# Arginines, aromatics and the rim: a minibinder against a Thermotogales cyclic nucleotide-binding protein

Target, a cyclic nucleotide-binding protein from Thermotogales (possibly one domain of it): METLEFEDGYKIIENGKQEPYVYIIKSGKVKVSLGTYEALLSEELPDVFGLEALIDEPYTETCIAVGNVKVIRCEKSEFKDIYVKTEVGKEALKSFMRRTAKALGWI
Starting design, an 81-residue minibinder: RLLFRLRYSSKKVRRKLAVILTFARLKIRSSGAPEFLREIEDLASEIIREGEVTKEEFERLVSIVDRFFEWEEEEEEEEEQ

Structure prediction before any mutation:
């Protein structure tokens, strides 16, 4: 896994692209586009994006840096082995379920 | 066949559900909680049989996951005592 930094406006992942990476936000904010819905993620939880990599599927979200952003970029196996069983994994699942419900118009 | 044309299911909705189910399975199996895993698999079977996920079914999925996390926290507290 690697620590990476991005400038404002950088497209970290793009809907429809298939890559083997899951991202954990260490500092800053990330805008997520889910169809017509947008969400703002941050290091508070910390939030995670790119979870589709866990099932070898293309991303369903476009995620763009808002201001300067620092992330940990994990390969899917690293995230699965290290983070899934932790509080990071718990919060990531809860956040993804919430975003999914909002994207479907159910909350 | 073009699976993305089924009912409420687009490719994106199916992918999102698959992520959630896979992730929940991984979490629950790592904690050794077979009853919660059974609840997940029963719900997944209902969704597959219906060919779509409803709001109520999604809320049930969230409830299973939330109850599992509450159970997991209680287990951690007992181990610390």
């Amino acid at each position: 896994m690697e620590t990476l930094e991005f400038e404002d406006g950088y497209k970290i992942i793009e809907n429809g692209k298939q890559e083997p990476y899951v991202y954990i936000i260490k500092s800053g904010k990330v805008k997520v586009s889910l169809g017509t819905y947008e969400a703002l993620l941050s290091e508070e939880l910390p939030d995670v994006f790119g979870l589709e990599a866990l099932i070898d599927e293309p991303y369903t979200e476009t995620c763009i840096a808002v201001g300067n952003v620092k992330v940990i970029r994990c390969e899917k196996s690293e995230f699965k082995d290290i983070y899934v069983k932790t509080e990071v994994g718990k919060e990531a699942l809860k956040s993804f379920m919430r975003r999914t419900a909002k994207a479907l118009g159910w909350i | 066949r073009l699976l993305f044309r089924l009912r409420y299911s687009s490719k994106k909705v199916r992918r999102k559900l698959a992520v959630i189910l896979t992730f929940a399975r991984l979490k629950i199996r790592s904690s050794g909680a077979p009853e919660f895993l059974r609840e997940i698999e029963d719900l997944a079977s209902e969704i597959i049989r219906e060919g779509e996920v409803t709001k109520e079914e999604f809320e049930r999925l969230v409830s299973i996951v939330d109850r599992f996390f509450e159970w997991e926290e209680e287990e951690e507290e007992e181990e610390e005592q």

All structures and all binding outcomes described here were computed; none was measured in an experiment. Edits were made on the best design so far, called the baseline, which was replaced only when a new design was predicted to be better.

The target site was mostly helical. Its greasy part included L51, L54, I55, F79, L93, F96 and M97, with W106 at one edge. Charged residues surrounded it: acidic E52, E57 and E61 on one side, basic K80, K85, K90 and K94 on another.

The binder met this site with helices 1 and 3. From helix 1, V19, I20 and F23 covered the greasy part, K12 and K16 lay against T60, R15 formed a salt bridge with E57, and K27 hydrogen-bonded to the backbone of V84, K85 and T86. From helix 3, F58 packed against M97, T100, A101 and W106, V65 met L93 and M97, and E73 paired with K90.

## 1. K16R

The edit K16R, in helix 1, was predicted to be advantageous, and the design became the baseline. K16 had hydrogen-bonded to T60 and packed against T60, F96 and T100. R16 kept those neighbors, reached L34 and E61 as well, and formed salt bridges with E52 and E61. It also sat near R99, a like charge. The likely reason is that the larger, still positive arginine could serve two acidic residues at once.

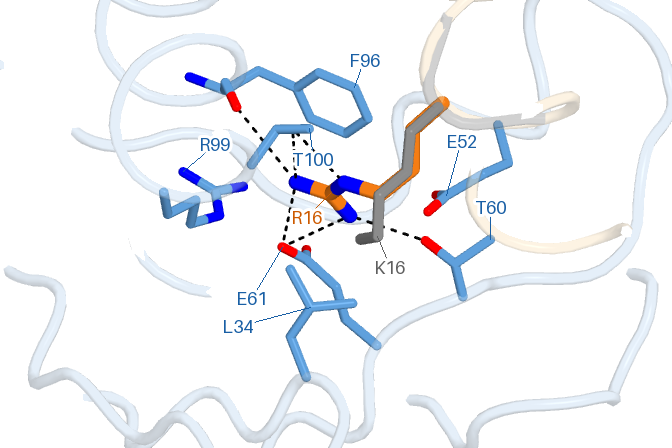
Close-up of K16R, with the old side chain in gray, the new one in orange and target residues L34, E52, T60, E61, F96, R99 and T100 in blue. Only one of the repeated predictions is pictured each time, with dashes for its possible hydrogen bonds; the text goes by what most predictions agree on, which may be fewer bonds.

## 2. K55P

The edit K55P, in helix 3, was predicted to be tolerated, with no real change, so the baseline stayed. K55 had packed against the target's W106, and P55 did the same. The lysine's charge had no acidic partner here, which may be why losing it cost little.

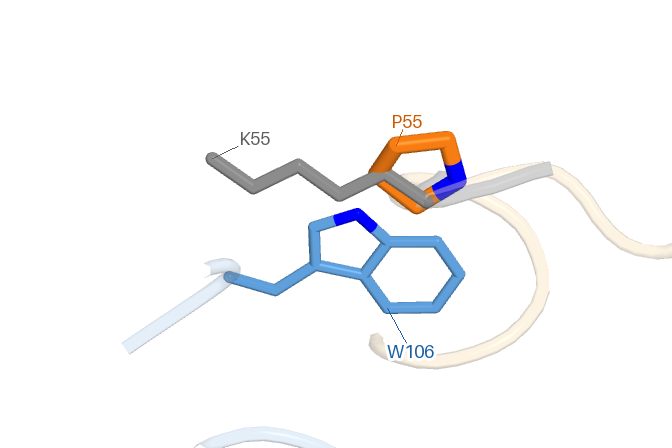
Close-up of K55P, with target residue W106 drawn.

## 3. V13L

The edit V13L, in helix 1, left predicted binding about level; it was tolerated but not carried forward. V13 had only grazed the target's L104. The longer L13 came near both T100 and L104, again loosely. One nonpolar side chain replaced another at the margin of the contact, which fits the small effect.

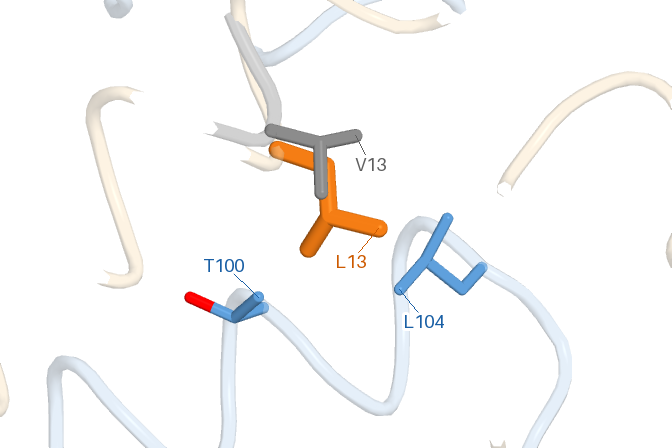
Close-up of V13L, with target residues T100 and L104 drawn.

## 4. A24G + F69M

The edits A24G, in helix 1, and F69M, in helix 3, were together predicted to be severely damaging, and the baseline was kept. Position 24 touched L93 only lightly before and after. F69 had packed against K90 and K94; M69 kept both and added L93. Elsewhere, K27 lost its hydrogen bond to the backbone of T86. These contacts do not account for so large a drop, and the pair does not show which edit was responsible.

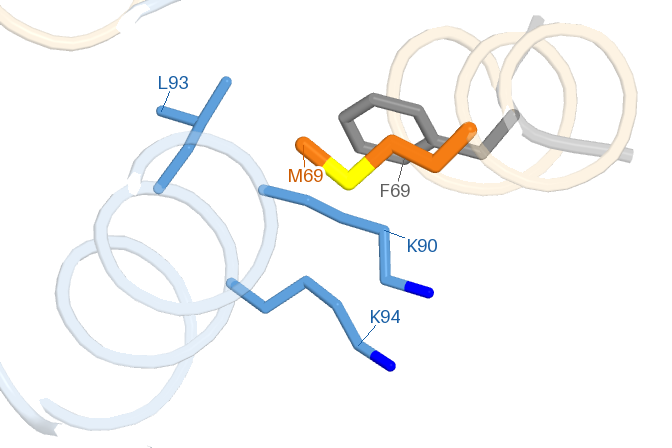
Close-up of F69M, with target residues K90, L93 and K94 drawn.

## 5. K12R + K27R

The edits K12R and K27R, both in helix 1, were together predicted to be advantageous, and this design became the new baseline. K12 had packed against T60 alone, while R12 also reached L34. K27 had hydrogen-bonded to the backbone of V84, K85 and T86; R27 kept the bonds to V84 and T86 and packed against K85 as well as V84. The binder's L3 also came to rest on E57. The larger arginine at position 12 may have helped through its extra contact, but the two edits were not separated.

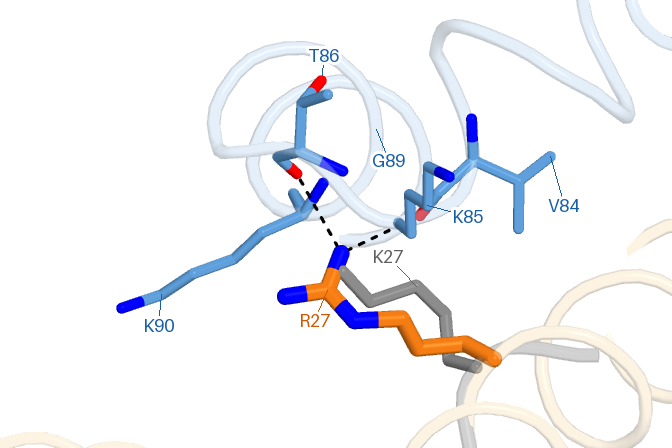
Close-up of K27R, with target residues V84, K85, T86, G89 and K90 drawn.

## 6. F58L

The edit F58L, in helix 3, was predicted to be damaging, so the baseline stood. F58 had packed against M97, T100, A101 and W106; L58 held on to W106 only. Nearby, E59 gained contact with W106 and V65 with L93, without making up the difference. Leucine is nonpolar too, so the loss probably reflects its smaller size and lack of an aromatic ring.

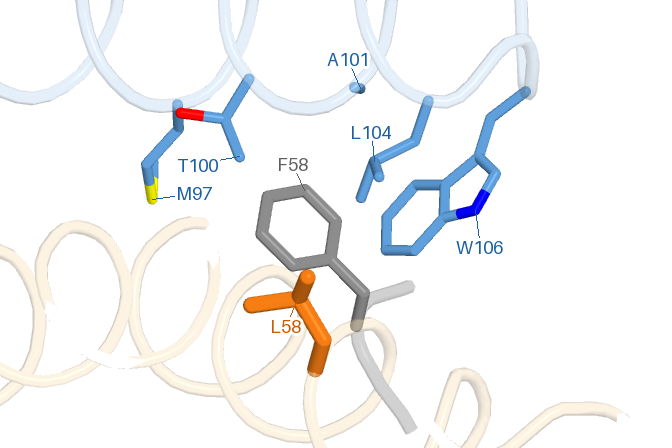
Close-up of F58L, with target residues M97, T100, A101, L104 and W106 drawn.

## 7. R15K + V65P

The edits R15K, in helix 1, and V65P, in helix 3, were together predicted to be severely damaging, and neither was carried forward. R15 had packed against E57, P58 and T60 and formed a salt bridge with E57. K15 kept only T60. P65 still met M97 and added L93. The lost pairing with acidic E57 may have contributed, though the design cannot separate it from the effect of the proline.

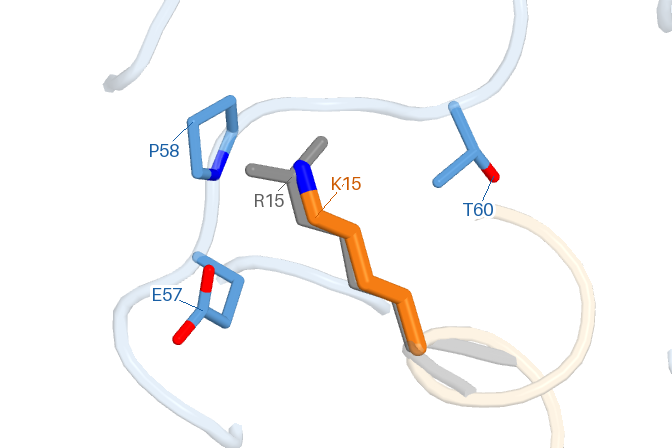
Close-up of R15K, with target residues E57, P58 and T60 drawn.

## 8. V53I

The edit V53I, in a binder loop, was predicted to be tolerated, and the baseline did not change. Both V53 and I53 made only slight contact with the target's W106. The two side chains are nonpolar and similar in size, so a small effect is unsurprising at a position with so little contact.

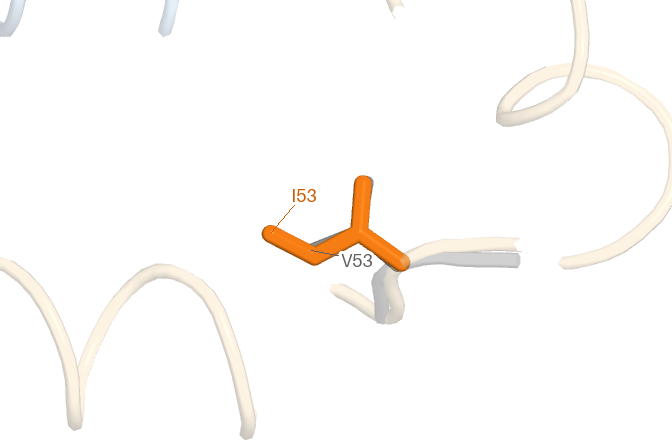
Close-up of V53I, with no target residue close enough to be drawn.

## 9. R25S + V53I

The edits R25S, in helix 1, and V53I, in the loop, were together predicted to be tolerated, leaving the baseline in place. Neither R25 nor S25 had a steady contact with the target, and position 53 again only brushed W106. Removing a positive charge at position 25 broke no modelled pairing, which probably explains the flat result.

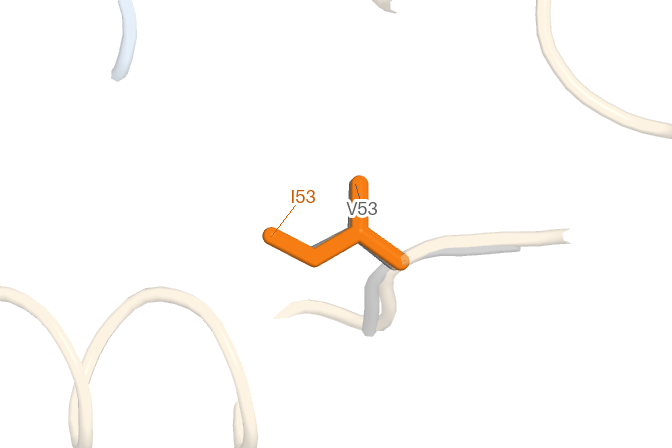
Close-up of V53I, made here alongside R25S, with no target residue close enough to be drawn.

## 10. L3P + V53I

With the edits L3P and V53I, both in loops, predicted binding stayed about the same; the pair was tolerated and the baseline remained. L3 had packed against E57, and P3 had no steady target contact. V13 also lost its touch on L104. L3 is nonpolar and E57 is charged, so their contact was perhaps worth little.

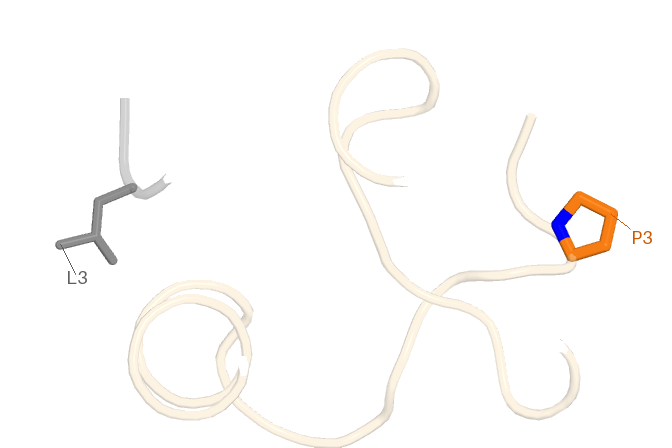
Close-up of L3P, with the old binder laid onto the new pose and no target residue close enough to be drawn.

## 11. R16M

The edit R16M, in helix 1, was predicted to be damaging, and the baseline kept its arginine. R16 had salt bridges with E52 and E61, hydrogen bonds to T60, T100 and the backbone of F96, and packing that extended to L34. M16 packed against F96, M97 and T100 only. R12 partly stepped in, forming a salt bridge with E61 and a hydrogen bond to T60. An uncharged side chain cannot pair with the acidic residues, which likely explains the loss.

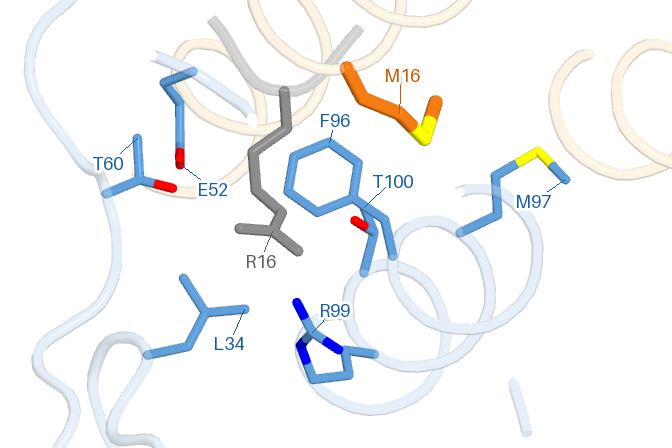
Close-up of R16M, with target residues L34, E52, T60, F96, M97, R99 and T100 drawn.

## 12. R16E + F23L

The edits R16E and F23L, both in helix 1, were together predicted to be damaging, so the baseline was retained. E16 kept only its packing against T60. F23 had packed against L51, F79, V84, G89, A92 and L93; L23 kept L51 and L93, and added L54, I55 and Y83, with its backbone hydrogen-bonding to Y83. Placing a negative charge near E52 and E61 probably hurt, but the share due to F23L is unknown.

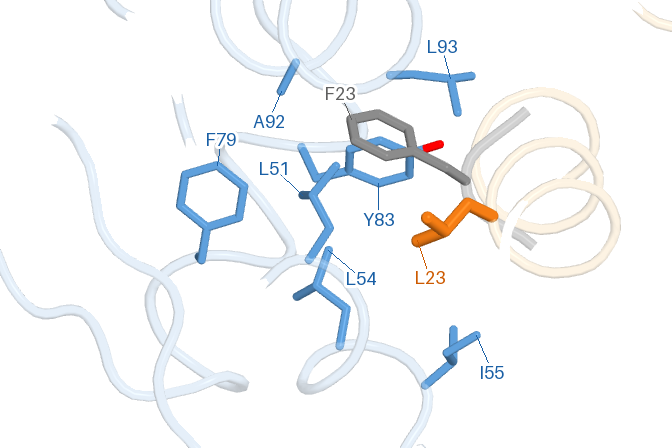
Close-up of F23L, with target residues L51, L54, I55, F79, Y83, A92 and L93 drawn.

## 13. R5G

The edit R5G, in a loop, was predicted to be tolerated, and the baseline stayed as it was. Position 5 had no steady target contact with either residue, so there was no interaction for the smaller, uncharged glycine to lose. L3 did lose its packing against E57, without a noticeable penalty.

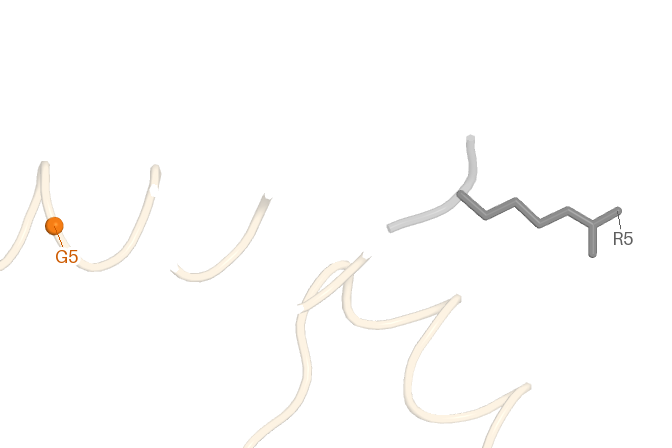
Close-up of R5G, with the old binder laid onto the new pose and no target residue close enough to be drawn.

## 14. F4G + R25S

The edits F4G, in a loop, and R25S, in helix 1, were together predicted to be tolerated, with the baseline unchanged. None of the old or new residues made steady contact with the target. F4 was aromatic, but it was not placed against the greasy surface, so removing its ring took nothing from the modelled interface.

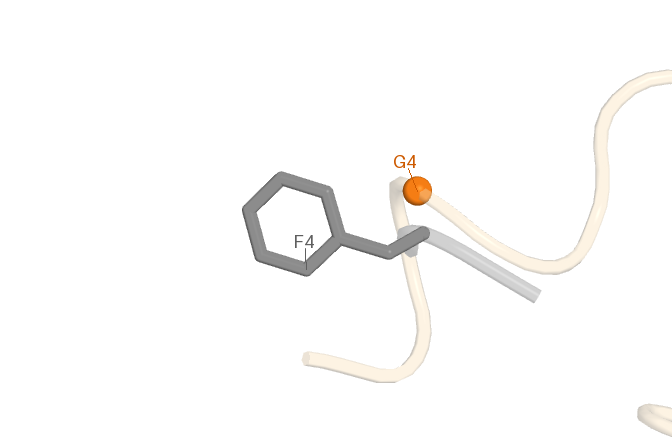
Close-up of F4G, with no target residue close enough to be drawn.

## 15. F58N

The edit F58N, in helix 3, was predicted to be severely damaging, and the baseline kept F58. N58 packed against W106 and hydrogen-bonded to it, but contact with M97, T100 and A101 was gone. The binder's pose also shifted, and R16 lost its hydrogen bond to the backbone of F96. A small polar side chain is probably a poor substitute for an aromatic ring beside M97 and W106.

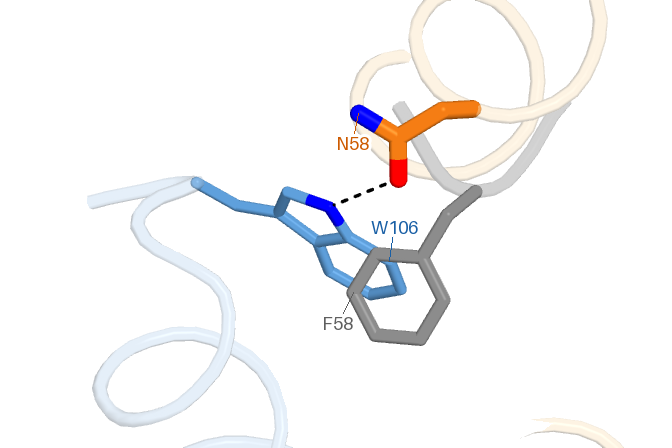
Close-up of F58N, with the old binder laid onto the new pose and target residue W106 drawn.

## 16. V65L

The edit V65L, in helix 3, was predicted to be tolerated, and the baseline was not replaced. V65 and L65 both packed against M97, and neighboring L61 gained contact with it. Small losses elsewhere included R15 against E57 and F69 against L93. Both side chains are nonpolar and suit M97, which may explain the even result.

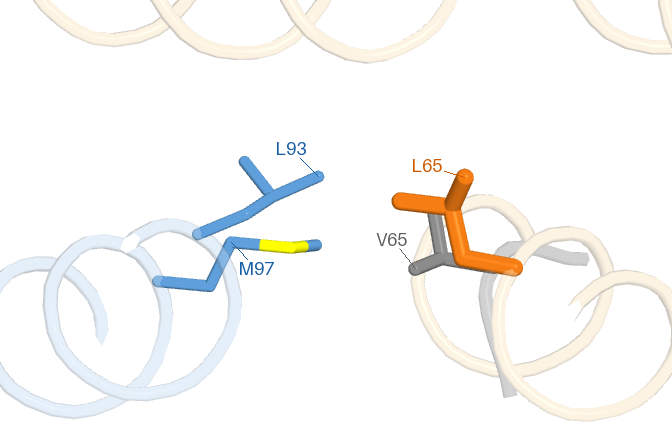
Close-up of V65L, with target residues L93 and M97 drawn.

## 17. R5G + S30A

The edits R5G, in a loop, and S30A, in helix 1, were together predicted to be tolerated, and the baseline held. Position 5 again lacked steady target contact. S30 had only skimmed K85, while A30 packed against it. A small nonpolar side chain has little to offer a lysine, so the added contact probably counted for little.

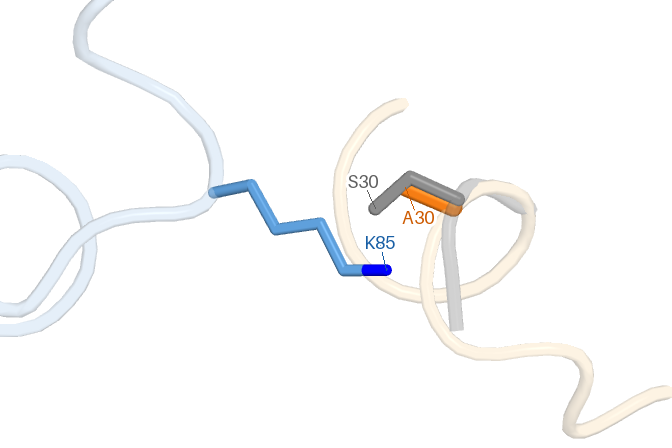
Close-up of S30A, with target residue K85 drawn.

## Final design

The overall best was the design carrying K16R, K12R and K27R, predicted to bind better than the start, with a confident modelled interface.

Final design: RLLFRLRYSSKRVRRRLAVILTFARLRIRSSGAPEFLREIEDLASEIIREGEVTKEEFERLVSIVDRFFEWEEEEEEEEEQ

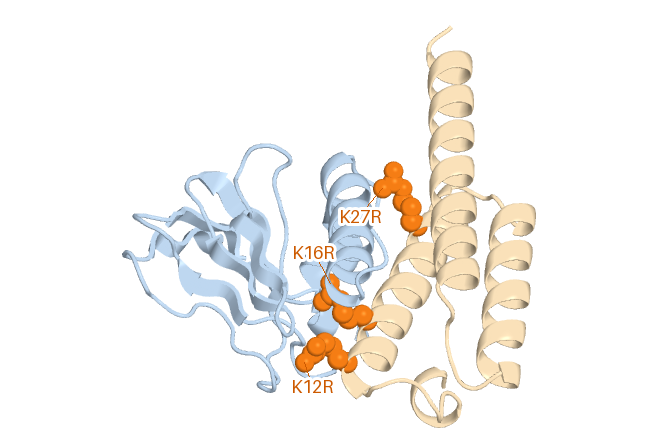
The whole final complex, with the target in pale blue, the binder in pale orange and the side chains that differ from the start as orange spheres.

## What this target wants from a binder

The predictions favor a long, positively charged side chain at position 16, facing E52, E61 and T60. Arginine was preferred to lysine and to methionine there; glutamate also fared badly, though only alongside F23L. Arginines at 12 and 27 were favored as a pair, so their separate value is open. Keeping R15 near E57 is sensible, but its replacement was tested only together with V65P.

Position 58 calls for a large aromatic side chain against M97, T100, A101 and W106. Leucine was predicted to be worse and asparagine much worse, even with a hydrogen bond to W106. Position 65 accepts valine or leucine against M97; proline there is best avoided, with the caveat that it was tried only with R15K. F23, F69 and A24 are prudent to keep, since changes to them appeared only in damaging pairs.

The rim is more permissive. Positions 13 and 55 tolerated the single changes tried, as did 5 and 53, while changes at 3, 4, 25 and 30 were tolerated in pairs. These places offer room to adjust other properties, but little predicted gain in binding. Contact with the target is not enough by itself: what the predictions reward is charge matched to the acidic residues and an aromatic ring held against the greasy surface.